Q: How does a binder grip a helical surface where greasy side chains lie among acidic ones, covering the first without stranding the second away from water? That is the problem at this site on a Roadblock/LAMTOR2 domain-containing protein from Methanobacteriaceae.

The target is: MDKKEINIYLKQLVEGTQSNINGILIIQKNGQIINSVLPDQIDAQKISLFGTILVGSGERACDELNKGKLKQVMVGGDFGKIIFISNGDDEFLGALVPFETNYDDVLIELEIIAALINTLN

The starting binder, a nanobody, is: QVQLVESGGALVQPGGSLRLSCAASGFTGKIKAARWYRQAPGKEREWVAGMSKSFDVKSYEDSVKGRFTISRDDARNTVYLQMNSLKPEDTAVYYCNVVFEGEYWGQGTQVTVSS

Computed backbone of the complex, before any changes:
């Protein structure tokens, strides 16, 4: 699957009704955004910045507390959730979701996206 | 070359049970995620169940919760859908979708629930 096919898949997820995902990002751990599909008013660079900090802190915590490699980080606010998952050593994926979104659905979709991205490398 | 074969579809009476299987061959990786979809005559294909290996989570469409269970057997490279308490509205062609180093679809297996 190439970059164009991944971007079409991400747009279909965000625009579709199966998953309640408002935005998806693919981010390198150096902060570079590889792909994003977001509402117009959302600043992708801020999400990348916060994601890098949260993922890095989660990795440190998992290592220090003997929990192994980081799998996921979720930050919940009054009006929504931001979920990050690791994708290898160099990337992470982010999803913006409404507060009532089924978390397991999001994790399944993020794993599928991660698997599809990994065929590009 | 990767191939997926669904099996286990049959004609059953309401209240019956079936176990669908989706056997993957021709790949060397591990199944990372799987989903089941169904398509009833004259209707759009709809999602039924999904699972992720890495996160060890499963999710179901509301109408099948408590009746259907998705599972996998990594040794056999097979994904299952256990369907209990079947209803006439479960009548459809069931398709598996498996993700490992790419996304793959089976050809479908017919489930018919009728008196």
């Amino acid at each position: 699957m190439d970059k164009k096919e991944i971007n079409i898949y991400l747009k279909q997820l965000v625009e579709g009704t199966q998953s309640n995902i408002n935005g998806i990002l693919i981010i390198q751990k150096n902060g570079q955004i590889i792909n994003s599909v977001l509402p117009d008013q959302i600043d992708a660079q801020k999400i990348s910045l916060f994601g890098t900090i949260l993922v890095g802190s989660g990795e440190r915590a998992c290592d220090e507390l003997n929990k192994g490699k980081l799998k996921q980080v979720m930050v919940g606010g009054d009006f929504g959730k931001i979920i990050f998952i690791s994708n290898g050593d160099d990337e992470f994926l982010g999803a913006l979701v409404p507060f009532e979104t089924n978390y397991d659905d999001v994790l399944i979709e993020l794993e599928i996206i991660a698997a599809l991205i990994n065929t590009l490398n | 070359q990767v191939q997926l074969v669904e099996s286990g579809g049959a004609l059953v009476q309401p209240g019956g049970s079936l176990r669908l299987s989706c056997a993957a061959s021709g790949f060397t990786g591990k199944i990372k995620a799987a989903r089941w979809y169904r398509q009833a005559p004259g209707k759009e294909r709809e999602w039924v169940a999904g699972m992720s290996k890495s996160f060890d989570v499963k999710s179901y469409e509301d109408s099948v919760k408590g009746r259907f269970t998705i599972s996998r057997d990594d040794a056999r490279n097979t994904v299952y859908l256990q369907m209990n308490s079947l209803k006439p509205e479960d009548t459809a062609v069931y398709y598996c979708n498996v993700v490992f180093e790419g996304e793959y679809w089976g050809q479908g297996t017919q489930v018919t629930v009728s008196s």

A: All structures and binding outcomes here are computed predictions, not laboratory measurements. Numbering runs sequentially along each chain, not by an antibody scheme.

Q: In the binder's CDR2, Ser54 hydrogen-bonds to target Lys71 and Glu111, while Lys58 grazes target Asp104 and Ile108. Is binding worse after Ser54Trp and Lys58Thr?

A: Yes, it is predicted to be worse. Trp54 keeps the backbone hydrogen bonds but loses the side-chain one to Glu111, and Thr58 stays peripheral. The rigid, bulky ring may fit poorly, though either swap could be responsible.

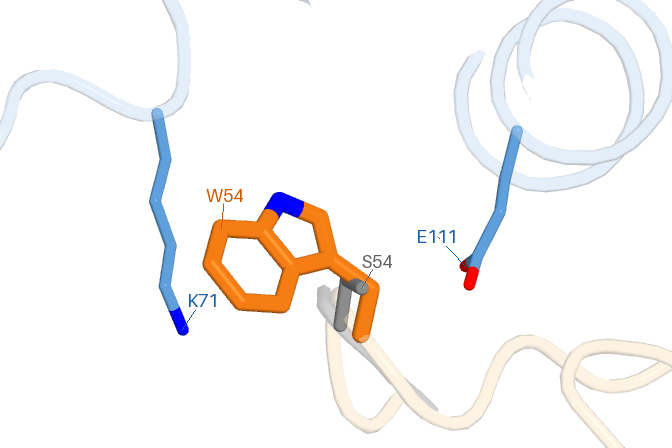
Ser54Trp beside target Lys71 and Glu111, with the old side chain gray, the new one orange and target residues blue. The close-ups each come from a single predicted structure, whose polar contacts are dashed; the text follows the consensus of the predictions, so the two can differ.

Q: Binder Ser52 rests on target Ile108 and hydrogen-bonds to Glu111; Phe100, in CDR3, skims target Ala115. Would Ser52Asp with Phe100Tyr make a stronger or weaker candidate?

A: Far weaker, the prediction suggests, and no reliable pose emerges. Aspartate may be repelled by the glutamate that serine bonds to.

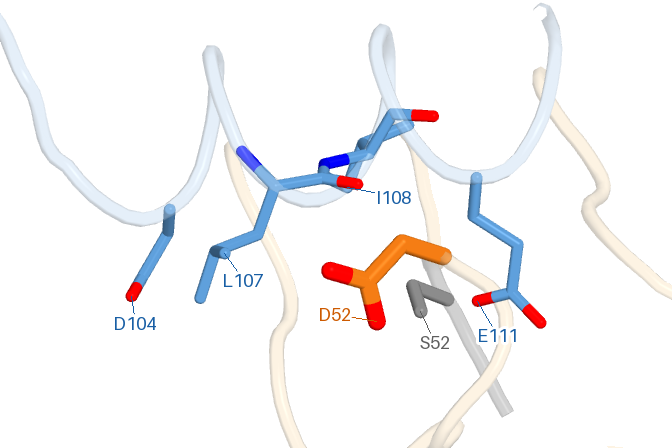
Ser52Asp overlaid on the earlier pose, with target Asp104, Leu107, Ile108 and Glu111.

Q: Binder Lys53 hardly reaches target Glu111, and CDR3's Glu103 hardly reaches target Tyr9 and Leu116. Up, down or flat after Lys53Arg and Glu103Ile?

A: Predicted binding is up, making this the best design so far, and both swaps carry forward. Arg53 remains marginal, while Ile103 nestles against target Tyr9, Ile112 and Leu116. Covering that hydrophobic patch is the likelier cause, although the swaps are not separated.

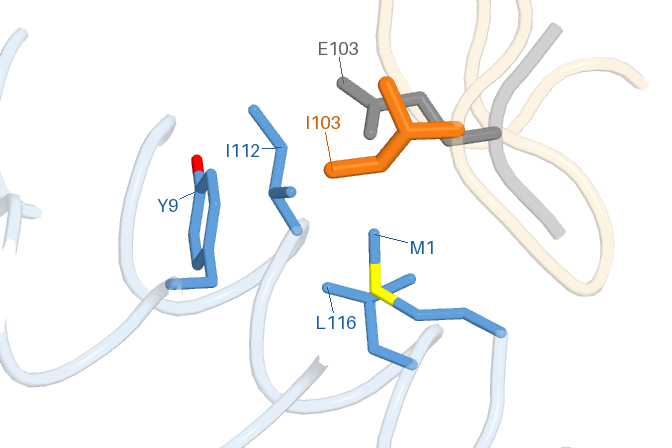
Glu103Ile with target Met1, Tyr9, Ile112 and Leu116.

Q: Binder Phe55 sits among target Lys71, Gln72, Ile85, Leu107 and Glu111; Gly102 brushes target Leu116 and Thr119. How do Phe55Tyr and Gly102Tyr alter the interaction?

A: The modelled interaction is greatly diminished. Tyr55 keeps the same neighbors, and Tyr102 leans on Thr119. A hydroxyl may be costly to bury, or CDR3 may need glycine's flexibility.

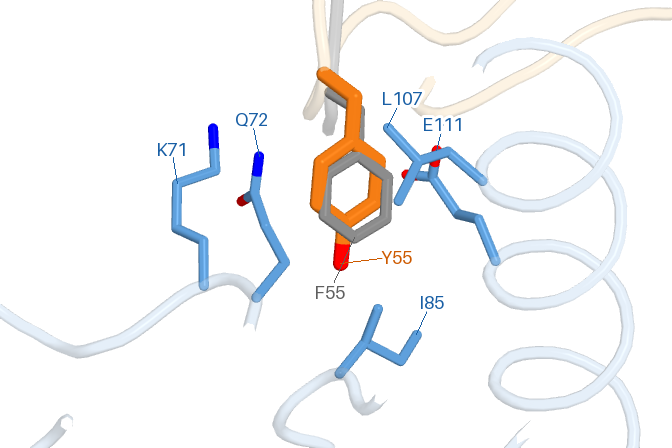
Phe55Tyr among target Lys71, Gln72, Ile85, Leu107 and Glu111.

Q: Phe55Asn replaces that same ring, and Ser59Arg replaces a CDR2 serine hydrogen-bonded to target Asp105. Is this variant worse than the best design so far?

A: Yes, far worse by prediction, with no dependable pose. Losing both the ring's nonpolar surface and a short polar contact could explain it.

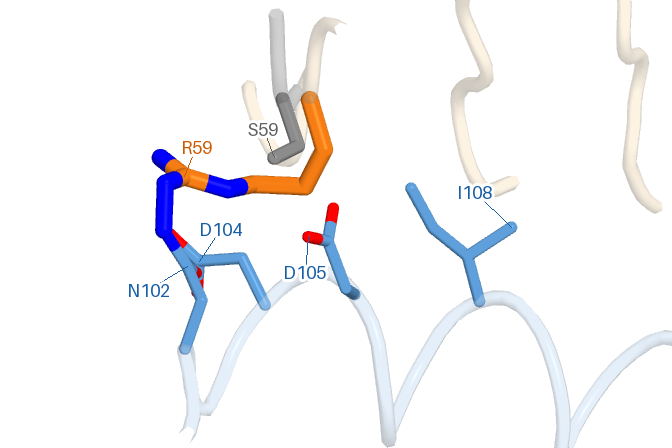
Ser59Arg with target Asn102, Asp104, Asp105 and Ile108.

Q: In CDR1, Lys32 lightly touches target Glu111 and Ala115. Is the candidate stronger or weaker with Lys32Arg plus Ser59Ala, which removes the hydroxyl facing Asp105?

A: Much weaker, as modelled. Arg32 forms a salt bridge with Glu111 and Ala59 meets target Asp104, but the pose shifts and binder Ala33 leaves target Ile112. The bond to Asp105 may help hold the binder in register.

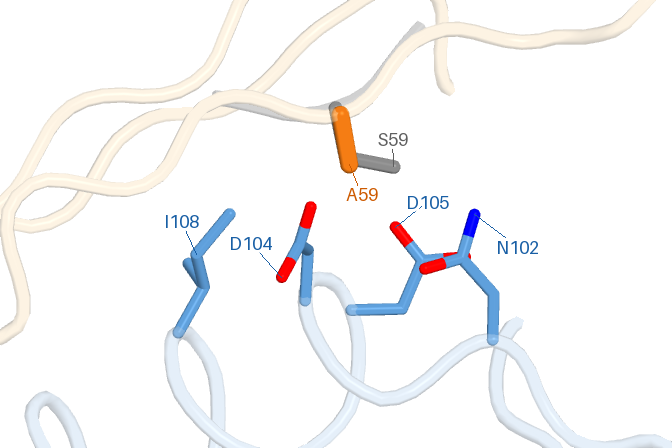
Ser59Ala with target Asn102, Asp104, Asp105 and Ile108.

Q: Lys32Thr changes that lysine again, and Met51Leu changes a CDR2 residue just grazing target Ile108. Up, down or flat?

A: Sharply down in the prediction. Thr32 lies against target Glu111, and Leu51 still only grazes Ile108. These contacts do not explain the drop.

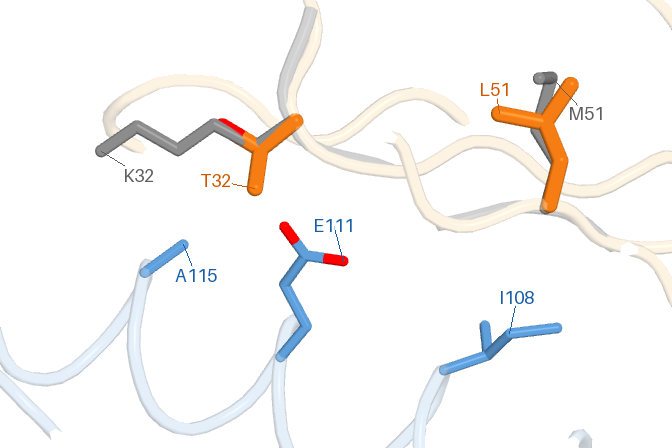
Lys32Thr and Met51Leu with target Ile108, Glu111 and Ala115.

Q: CDR1's Arg35 makes a salt bridge with target Glu109 and lies against Ile112. What does Arg35Val do, together with Gly102Ala at the lightly engaged CDR3 glycine?

A: It greatly diminishes the predicted interaction, leaving the pose uncertain. Valine may be too short to replace arginine's contacts, or alanine may constrain CDR3.

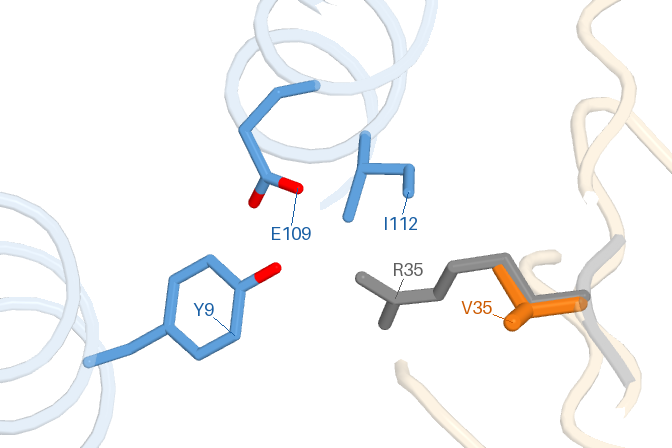
Arg35Val overlaid on the earlier pose, with target Tyr9, Glu109 and Ile112.

Q: Binder Glu101 touches target Thr119 and makes a backbone hydrogen bond there. Is binding worse after Glu101Arg and Ser54Lys, at the serine bonded to Lys71 and Glu111?

A: No, it is predicted to be about the same, and neither swap is kept. Lys54 trades its bonds to Glu111 for bonds to target Ser86, Arg101 barely reaches Thr119, and some packing by binder Ala33 and Phe55 disappears. Gains and losses may cancel.

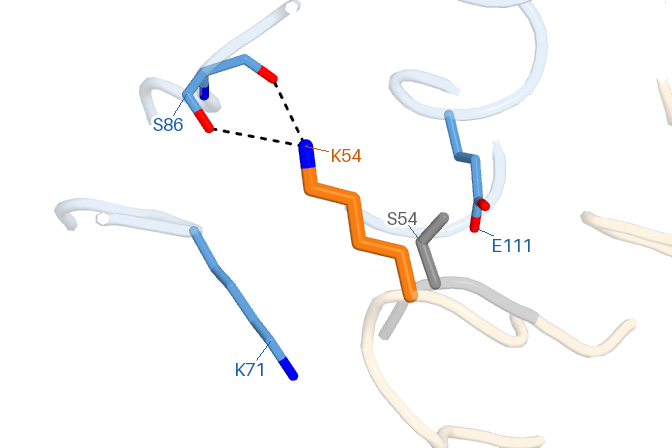
Ser54Lys with target Lys71, Ser86 and Glu111.

Q: Binder Arg53 and Phe100 only skim target Glu111 and Ala115, respectively. Stronger or weaker with Arg53Asn and Phe100Ile?

A: Weaker, the model suggests. Asn53 gains a backbone hydrogen bond to Glu111, Ile100 stays marginal, and binder Lys32 settles on Ala115, so the contacts offer no clear reason.

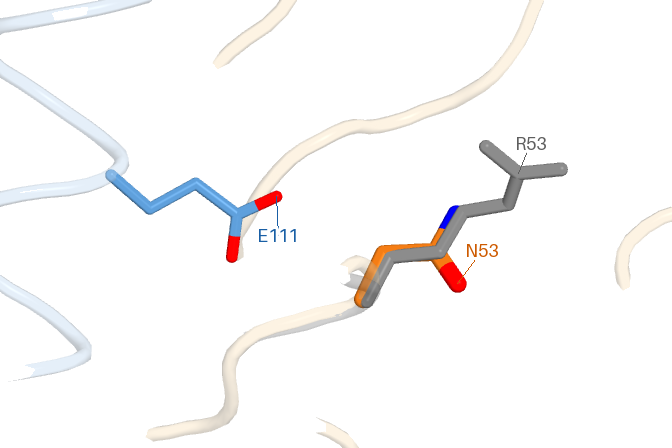
Arg53Asn beside target Glu111.

Q: Ser54Pro and Gly102Ala revisit the binder's hydrogen-bonding serine and its glycine near target Leu116. Is binding up, down or flat?

A: Far down, as computed. The binder adopts a different pose, with Pro54 on target Asp105, Ile108 and Ile112, and Ala102 without a lasting contact. Proline lacks an amide hydrogen and restricts the backbone, which could disrupt CDR2's bonds; alanine may contribute too.

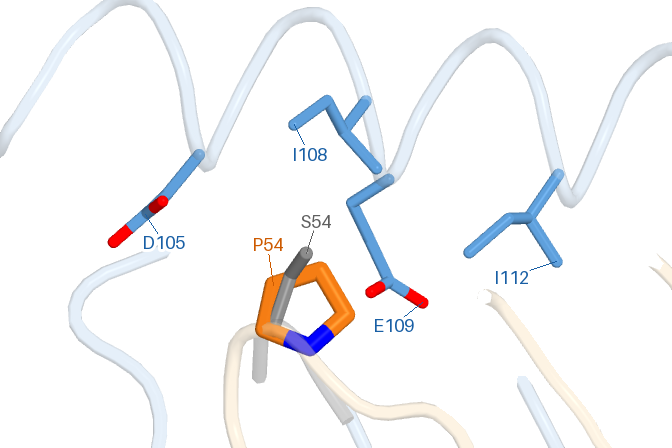
Ser54Pro with the old binder overlaid on the new pose, near target Asp105, Ile108, Glu109 and Ile112.

Q: Binder Ser52 meets target Ile108 and Glu111, while Ile103 covers the patch around target Leu116. How do Ser52His and Ile103Val alter the interaction?

A: It is predicted to be much diminished, with no trustworthy pose. Histidine may crowd a space suited to serine, and valine may cover less of the patch.

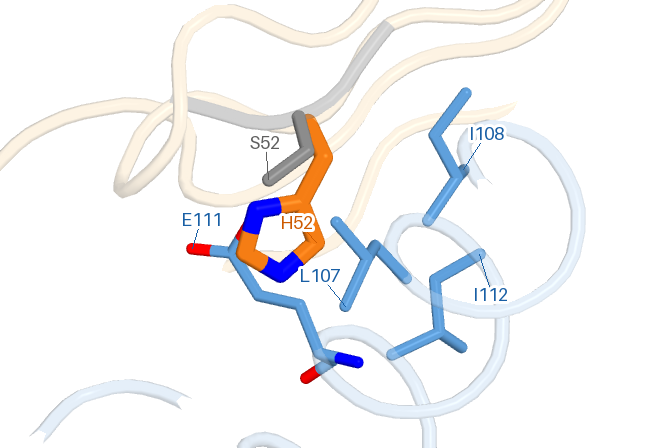
Ser52His overlaid on the earlier pose, with target Leu107, Ile108, Glu111 and Ile112.

Q: Is the binder worse after Lys32Met, at the lysine skimming target Ala115, and Phe55Leu, at the ring beside target Ile85?

A: Yes, it is expected to bind worse, despite some new contacts elsewhere. Met32 rests on Ala115; Leu55 retains target Ile85, Leu107 and Glu111 but loses Lys71 and Gln72. Leucine probably fills that pocket less completely.

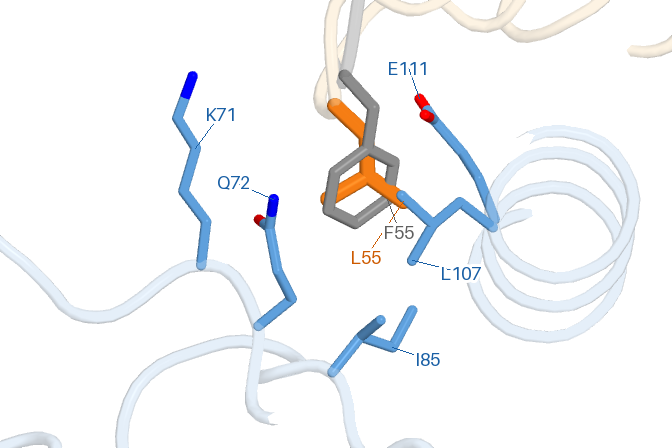
Phe55Leu among target Lys71, Gln72, Ile85, Leu107 and Glu111.

Q: CDR1's Ala33 sits against target Ile112. Would Ala33Lys, with Phe100Tyr at the fringe near Ala115, be stronger or weaker?

A: Far weaker in the model, which cannot place the binder confidently. A long, charged lysine may not fit where a methyl group meets a hydrophobic surface.

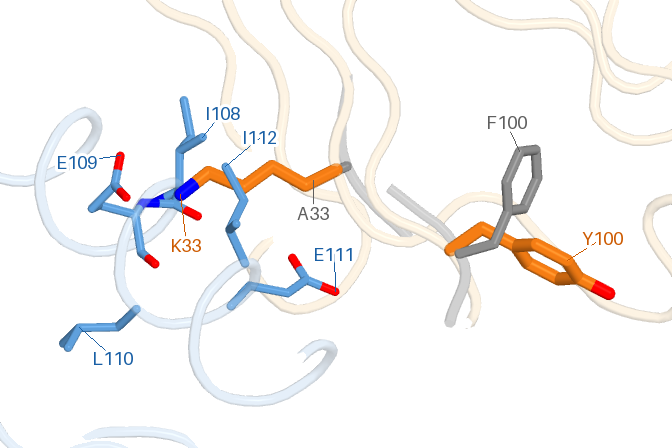
Ala33Lys and Phe100Tyr overlaid on the earlier pose, with target Ile108 through Ile112.

Q: Ala33Val changes that same alanine, and Glu101Lys changes the glutamate on target Thr119. Up, down or flat?

A: Up, by prediction, and both swaps join the best design so far. Val33 touches target Glu111 as well as Ile112. Lys101 stays on Thr119 without the backbone bond, and binder Arg35 loses its salt bridge. Valine may fill the space better, and lysine may suit the acidic target, but neither is tested alone.

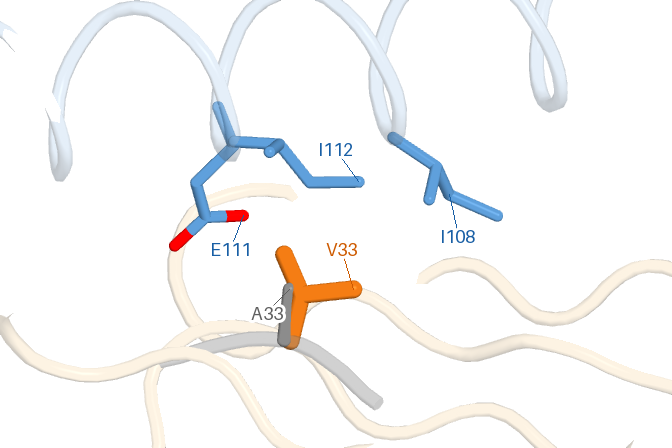
Ala33Val with target Ile108, Glu111 and Ile112.

Q: Binder Gly102 lies near target Thr119, and Ile103 contacts target Tyr9, Ile112 and Leu116. What do Gly102Tyr and Ile103Tyr do to the interaction?

A: The computed interaction is greatly diminished, although Arg35's salt bridge returns. Tyr102 reaches Thr119, while Tyr103 keeps Tyr9 and Leu116 but loses Ile112. Poorer coverage of Ile112 or the loss of glycine could be responsible.

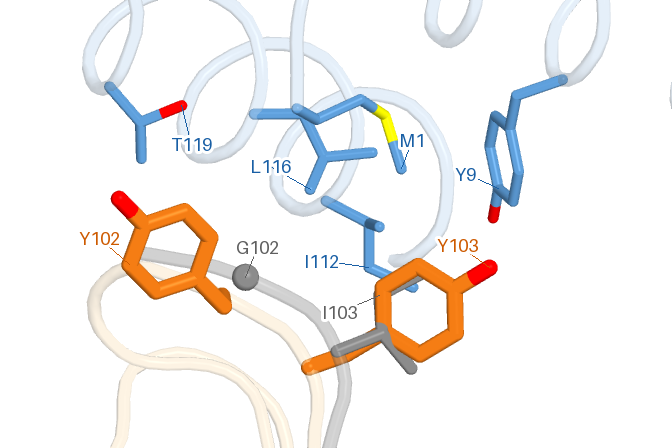
Ile103Tyr and Gly102Tyr with target Met1, Tyr9, Ile112, Leu116 and Thr119.

Q: Binder Phe55 fills its pocket, and CDR3's Val99 rests on target Ile112. Is binding worse after Phe55Asp and Val99Tyr?

A: Yes, predicted binding is far worse, and no pose is convincing. Aspartate would bring charge into a partly greasy pocket beside Glu111, and tyrosine may crowd Ile112.

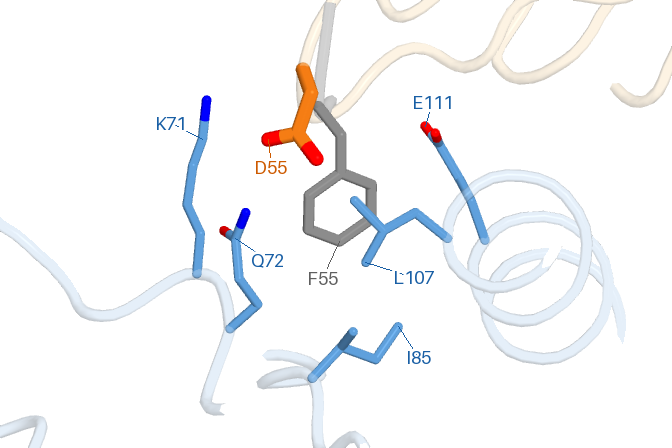
Phe55Asp overlaid on the earlier pose, with target Lys71, Gln72, Ile85, Leu107 and Glu111.

Q: Binder Lys32 now lies against target Glu111 and Ala115, and Ser59 still bonds to target Asp105. Stronger or weaker with Lys32Ala and Ser59Asn?

A: Neither; it seems equivalent in the model, so the swaps are not kept. Ala32 touches Glu111, and Asn59 preserves the Asp105 bond while reaching target Ile108. Keeping that bond may explain the tolerance, despite small packing changes elsewhere.

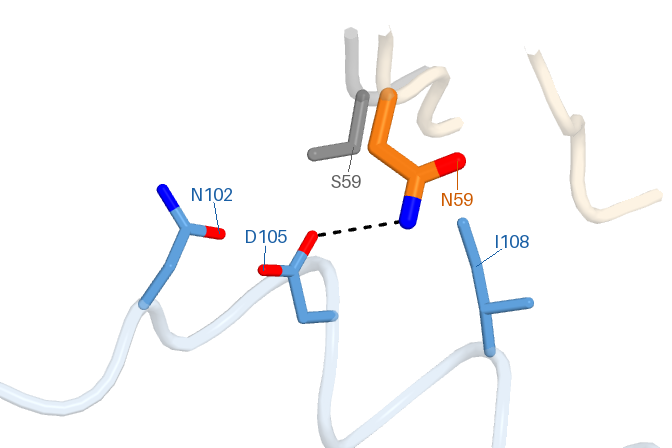
Ser59Asn with target Asn102, Asp105 and Ile108.

Q: Which design is best overall?

A: The one carrying Ala33Val, Lys53Arg, Glu101Lys and Glu103Ile. It is predicted to bind far better than the start, with a confidently modelled interface.

Its sequence is: QVQLVESGGALVQPGGSLRLSCAASGFTGKIKVARWYRQAPGKEREWVAGMSRSFDVKSYEDSVKGRFTISRDDARNTVYLQMNSLKPEDTAVYYCNVVFKGIYWGQGTQVTVSS

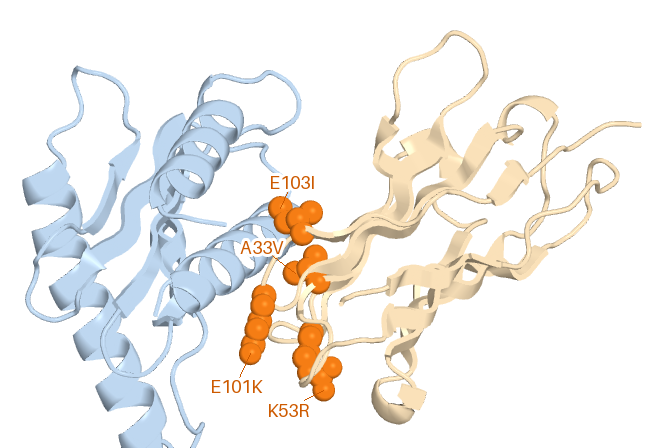
The final complex, with the target pale blue, the binder pale orange and side chains that differ from the start as orange spheres.

Q: What does this target want from a binder?

A: The predictions favor branched hydrophobic side chains around target Ile112, supplied by binder Val33, Val99 and Ile103, and phenylalanine at binder position 55 against target Ile85 and Leu107. They favor small hydrogen-bond donors facing the target's acids: Ser52 and Ser54 toward Glu111, and serine or asparagine at 59 toward Asp105. Lysine also appears tolerated at 54, and Arg35 seems worth keeping even without its salt bridge.

Variants with aspartate or histidine at binder position 52, lysine at 33, proline or tryptophan at 54, or any tested replacement of Phe55 or Gly102 are all predicted to bind worse. Because the swaps come in pairs, those are cautions rather than separate verdicts. Overall, the predictions favor a snug nonpolar fit bordered by short hydrogen bonds, without large rings or buried charges added to it.